Client: What is the target?

Consultant: It is a DUF4398 domain-containing protein from unclassified Betaproteobacteria, or possibly one domain of it.

Client: Where is the site? The binder has 93 residues, and these are the sequences.

Target: MISIFRRLTFIFLISQLTTISAFGQSDIQNRAESALAEARSLNEKARIGGARWIIAEEHLLAAEELVSNQLYSDGLETANKAIHFFTLGLKQKKEPLYEHR

Starting minibinder: SEILDALDKLYDKVVSKDLSAEDAIKAIKELEKIIKKMKDYKEIAKTVKDALQDIQQKQKDDIKKGKYKPSAAKKDLANLVKFAYIEVKEAEQ

Co-folded model of the target and the binder:
């Protein structure tokens, strides 16, 4: 009776560790690559629209290097910074109030 | 509005010339003071504060690496101050 319970507990724990490890690895890589793809798309829109902040472009370049070196967690964080600044630049470009100054 | 006037003055200062590292530090501190006065614009203030901290960290890193470019510092800070001005002006309408 106790032996069966220990075996089921052991199998469950191994299954949880394997699932978490595989899911976590695939998840962070996929998230980093997805963020980088989004950042590249926003970079092109901001470049064409004349709305590109220098800090956004530099974060994208850094994220490209990090992901290429398989540093997915750092790459994701850096790509998200690029996305953020591209978004600020694109929102700012849509506002015609600049000439008020 | 007091906030818009302060942002307008800071924008004029930032765009007047390329920013030395010392001038950039002063401009960052001035924008931080304005952000503290933005009590009625908490979401805007948070967005601008977070962006400013990232710009400040980038400038510190560039100085450490010998890559600091006064024209780049000017453009990034001017863009952020302009962003803050436009967002506050829209929120006042």
């Amino acid at each position: 009776m106790i032996s069966i319970f220990r075996r089921l507990t052991f199998i469950f724990l191994i299954s949880q560790l394997t699932t978490i490890s595989a899911f976590g690895q695939s998840d962070i890589q996929n998230r980093a690559e997805s963020a980088l793809a989004e950042a590249r798309s926003l970079n092109e829109k901001a470049r064409i629209g004349g709305a590109r902040w220098i800090i956004a472009e530099e974060h994208l370049l850094a994220a490209e290097e990090l992901v290429s070196n398989q540093l997915y967690s750092d790459g994701l964080e850096t790509a998200n910074k690029a996305i953020h600044f591209f978004t600020l630049g694109l929102k700012q470009k849509k506002e015609p109030l600049y000439e008020h100054r | 509005s007091e906030i818009l006037d302060a942002l307008d003055k800071l924008y004029d200062k930032v765009v007047s010339k390329d920013l030395s590292a010392e001038d950039a530090i002063k401009a960052i501190k001035e924008l931080e003071k304005i952000i503290k006065k933005m009590k009625d614009y908490k979401e805007i203030a948070k967005t601008v504060k977070d962006a400013l901290q990232d710009i400040q960290q980038k400038q510190k890193d560039d100085i450490k690496k010998g890559k600091y470019k006064p024209s780049a510092a000017k453009k990034d800070l001017a863009n952020l101050v302009k962003f803050a001005y436009i967002e506050v002006k829209e929120a006042e309408q």

Consultant: The site combines the target's helical residues I54, I55, E58, H59, F85, L88 and K91 with loop residues including W53, Q92, Y98 and R101. The binder faces it mainly with helices 3 and 4. All structures and binding effects here are computed, so however plausible, they remain unmeasured predictions.

Client: The first mutant is K46E/D54E/F83W. Binder K46 has no steady partner, D54 hydrogen-bonds to target H59 and touches F85, and F83 rests against target W53 and L88. What happens?

Consultant: It scores level with the starting design. Binder E54 trades H59 for a salt bridge to target K81, and W83 adds target Q92. However, binder I55 loses target I55, and binder N79 loses its backbone hydrogen bond to Q92, so gains and losses may cancel.

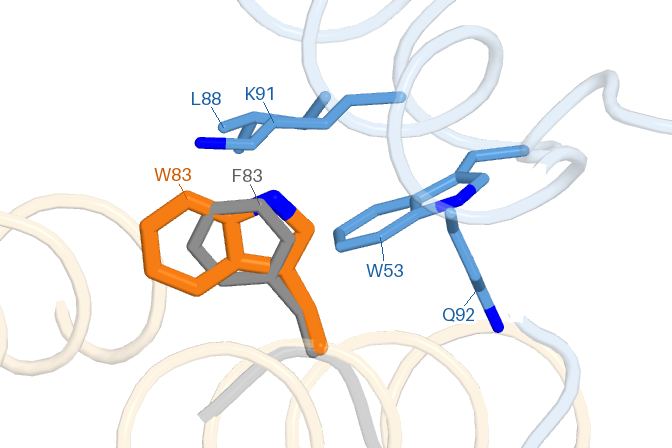
F83W beside target W53, L88, K91 and Q92, with the old side chain gray, the new one orange and target residues blue. In every panel, a dashed line is a polar contact in that particular model; only those that persist from model to model count as bonds in the text.

Client: And L7Y/K58E/D76E? Binder L7 has no regular contact, K58 forms a salt bridge with target E58, and D76 hydrogen-bonds to the backbone of target I54 and I55.

Consultant: That scores far below the starting design, with no reliable placement on the target. Turning binder K58 acidic could repel target E58, and lengthening D76 could spoil its hydrogen bonds, but this mutant cannot separate the causes.

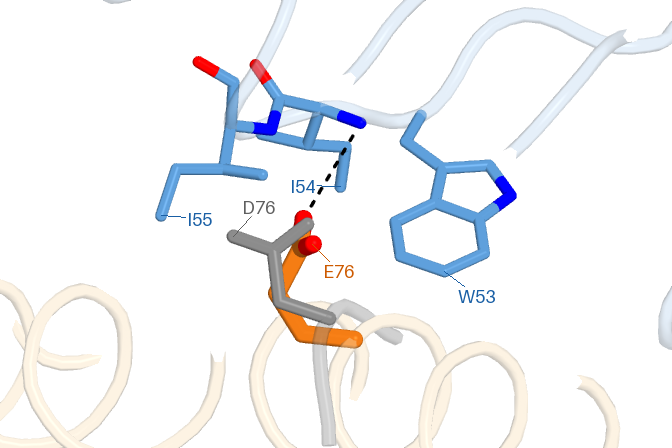
D76E with target W53, I54 and I55.

Client: What about K89E, where the binder's lysine only grazes target H100?

Consultant: The score is essentially unchanged. The glutamate finds no lasting partner, suggesting that charge matters little at this edge.

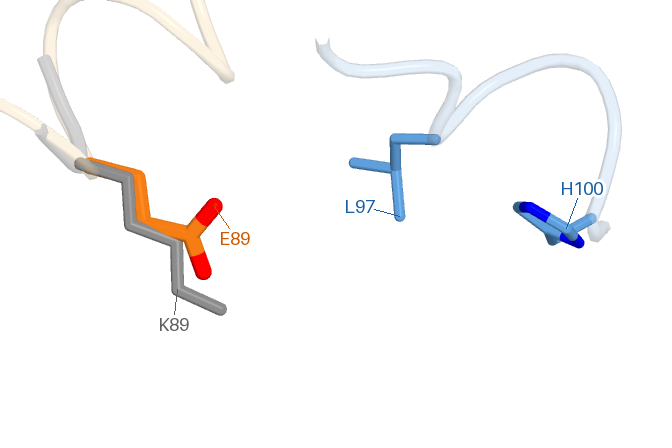
K89E near target L97 and H100.

Client: How does F83W fare alone, replacing the ring against target W53 and L88?

Consultant: It ties with the starting design. Tryptophan keeps both partners and reaches target Q92, while binder Y85 picks up target L97. Either aromatic ring seems to cover this greasy patch adequately.

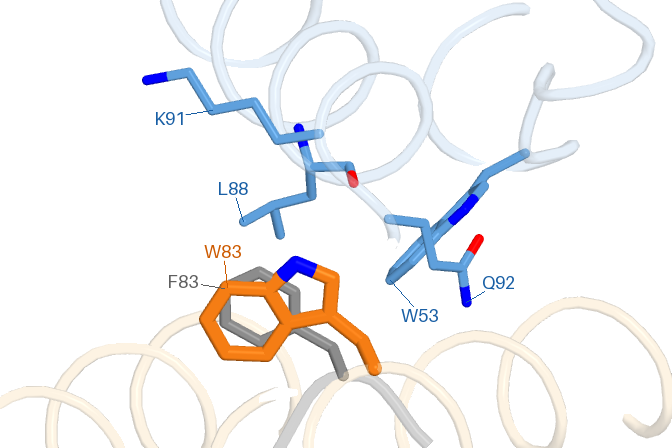
F83W among target W53, L88, K91 and Q92.

Client: Binder A72, in helix 4, touches target I54. What does A72S do?

Consultant: The score holds steady. Serine still meets I54, probably because it is nearly as small as alanine.

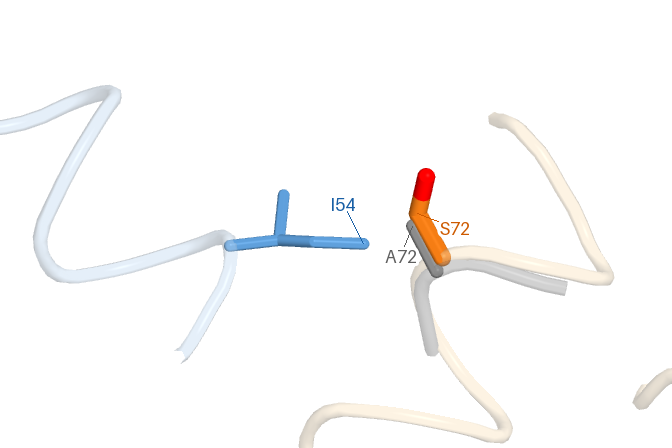
A72S next to target I54.

Client: And D76E by itself, at the aspartate bonded to the backbone of target I54 and I55?

Consultant: This mutant falls far below the starting design, and no dependable complex emerges. The charge is the same, so length is the likely issue: backbone groups offer little flexibility, and an extra methylene may misplace the carboxylate. This replacement could by itself account for the L7Y/K58E/D76E result.

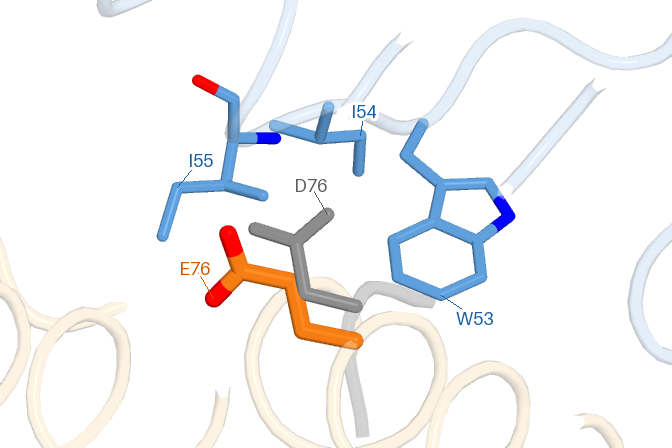
D76E alongside target W53, I54 and I55.

Client: Consider A51W/I55D/K89H. Binder A51 touches target F85, binder I55 lies against target I55 and F85, and K89 skims target H100.

Consultant: It scores far below the starting design, and its position on the target is uncertain. Tryptophan may crowd F85, and aspartate would put a charge against nonpolar side chains. Neither explanation is tested alone.

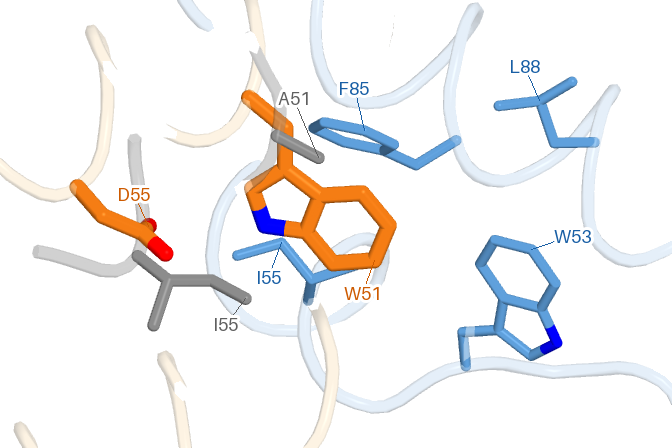
A51W and I55D with target W53, I55, F85 and L88.

Client: What of D54E/I55L/A72S? Binder D54 meets target H59 and F85, binder I55 meets target I55 and F85, and A72 meets target I54.

Consultant: It scores above the starting design and becomes the best design so far, so all three replacements carry forward. Binder E54 bridges to target K81 and still touches F85, L55 keeps only target I55, and S72 stays against I54. Binder D76 also gains target W53, while binder E87 loosens from K91. The longer acid and reshaped hydrophobic side chain may fit better together, but no replacement earns individual credit: A72S alone and the earlier mutant containing D54E both scored level.

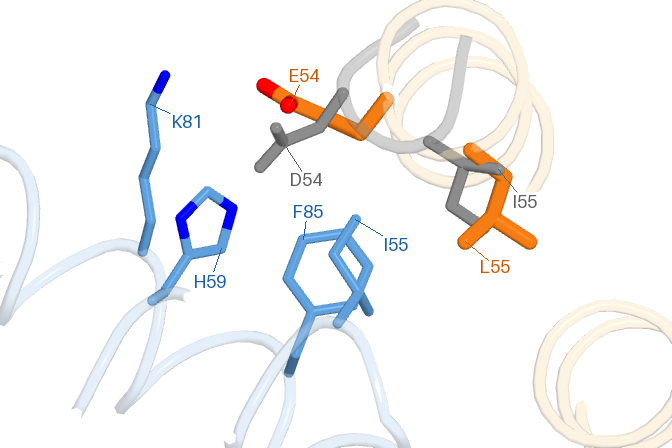
D54E and I55L with target I55, H59, K81 and F85.

Client: On that background, how does A51I do, replacing the alanine against target F85?

Consultant: It scores below the best design so far. Isoleucine touches target W53 as well as F85, but the bridge from binder E54 to K81 disappears, and binder F83 loses W53 and K91. The added bulk probably displaces useful neighbors.

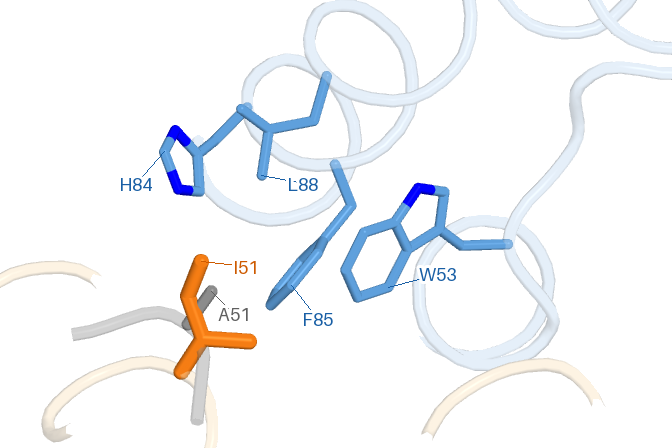
A51I amid target W53, H84, F85 and L88.

Client: Binder K82 leans on target Q92. What comes of K82R?

Consultant: There is no real change in score. Arginine only brushes target Q92 and P96, so its broader charged tip apparently finds nothing to grip.

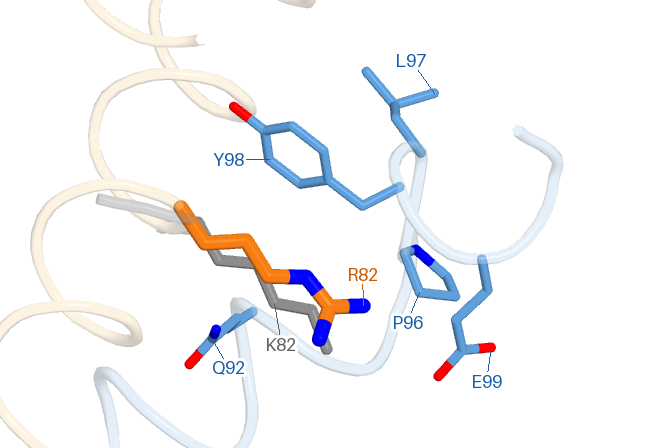
K82R near target Q92, P96, L97, Y98 and E99.

Client: And I86L, where the binder's isoleucine contacts target Q92 and E95?

Consultant: It scores on a par with the best design so far. Leucine keeps the same partners, so the branching seems unimportant.

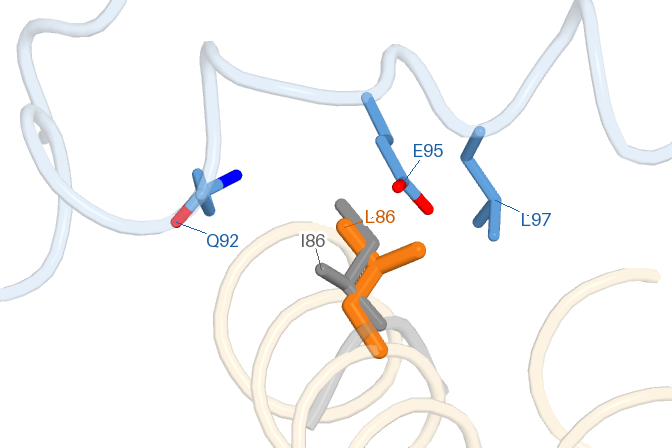
I86L with target Q92, E95 and L97.

Client: Binder E87 now just skirts target K91. What does E87F give?

Consultant: The score stays about where it was. The new ring lies against K91, but binder F83 loses that residue, so one contact may simply replace another.

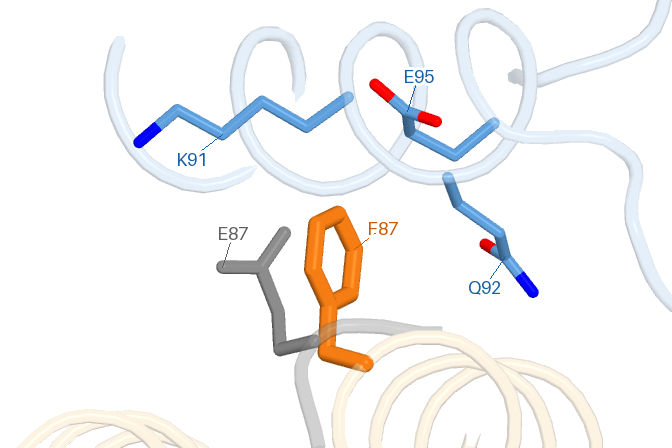
E87F beside target K91, Q92 and E95.

Client: Take I44V/F83W/Y85R. Binder I44 and Y85 have no consistent target partners, while F83 touches target W53, L88, K91 and Q92.

Consultant: The mutant comes in below the best design so far. Binder R85 forms a salt bridge with target E95. W83 keeps W53 and L88 and hydrogen-bonds to the L88 backbone, but gives up K91 and Q92. The contacts do not settle the cause, and F83W alone was neutral on the starting background.

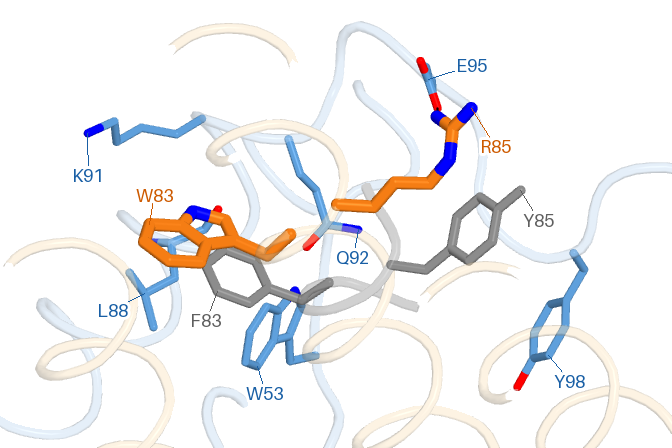
F83W and Y85R with target W53, L88, K91, Q92, E95 and Y98.

Client: What about I86G, removing the binder side chain that meets target Q92 and E95?

Consultant: It scores above the best design so far and takes its place, so G86 is kept. Glycine only grazes target K93, but binder Y11 and Y85 gain target L97, and binder D12 gains a salt bridge to R101. Although glycine usually destabilizes helices, the room it leaves may let the target's tail settle against the binder. That would fit the neutral result with leucine, which is as bulky as isoleucine.

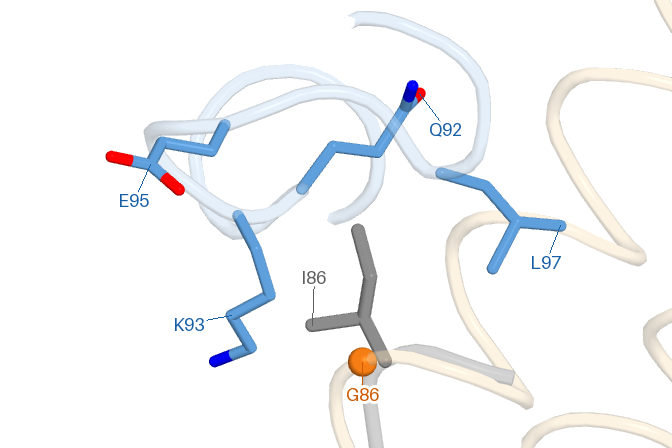
I86G with target Q92, K93, E95 and L97.

Client: How about T47Y/A51W/E87Y? Binder T47 lightly touches target L88, A51 meets target F85, and E87 now forms a salt bridge with target K93.

Consultant: It scores far below the best design so far, with no trustworthy bound arrangement. Crowding at binder position 51 would agree with A51I and the other A51W mutant, though the tyrosines and the removal of the bridging acid could also contribute.

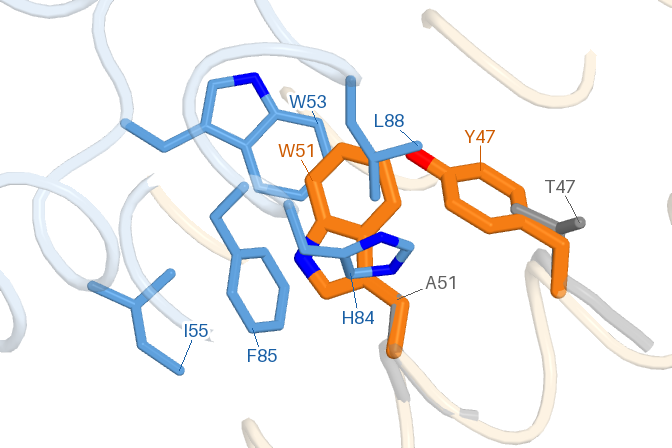
T47Y and A51W, laid onto the earlier design's pose, with target W53, I55, H84, F85 and L88.

Client: Binder K75 touches target I54 and hydrogen-bonds to the backbone of R52. What does K75F do?

Consultant: It scores level with the best design so far. Phenylalanine keeps I54 but cannot make the hydrogen bond. Binder D12 swaps target R101 for H100, while binder Y85 gains Y98 and E87 gains K91, perhaps balancing the losses.

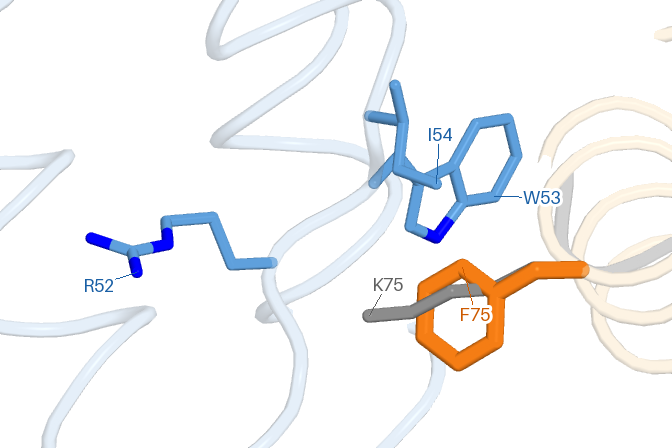
K75F beside target R52, W53 and I54.

Client: Which design is best overall?

Consultant: The one carrying D54E/I55L/A72S/I86G. It scores far above the starting design, and its interface is predicted with confidence.

Final minibinder: SEILDALDKLYDKVVSKDLSAEDAIKAIKELEKIIKKMKDYKEIAKTVKDALQELQQKQKDDIKKGKYKPSSAKKDLANLVKFAYGEVKEAEQ

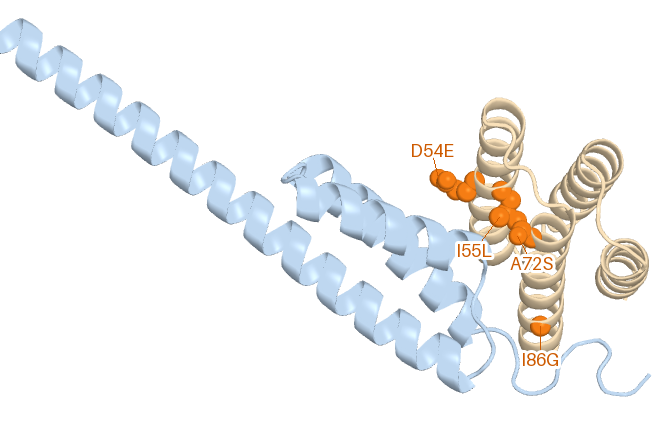
The whole final complex, with the target pale blue, the binder pale orange and side chains that differ from the start as orange spheres.

Client: So what does this target want from a binder?

Consultant: The predictions favor a short acid, binder D76, against the backbone of target I54 and I55, surrounded by nonpolar contacts. Binder L80 and an aromatic ring at 83 cover target W53, L55 meets target I55, and a small A51 sits against target F85. Binder positions 72, 75, 82, 87 and 89 tolerated the single replacements tried.

Around that center, the modelled salt bridges pair binder E54 with target K81, binder K58 with target E58, binder E87 and E90 with target K93, and binder D8 and D12 with target R101. Glycine at binder position 86 is favored, apparently because it lets binder Y11 and Y85 reach target L97.

The predictions argue most clearly against lengthening binder D76 or adding bulk at position 51. Acids at binder positions 55 and 58 also look risky, though that evidence comes only from combined replacements.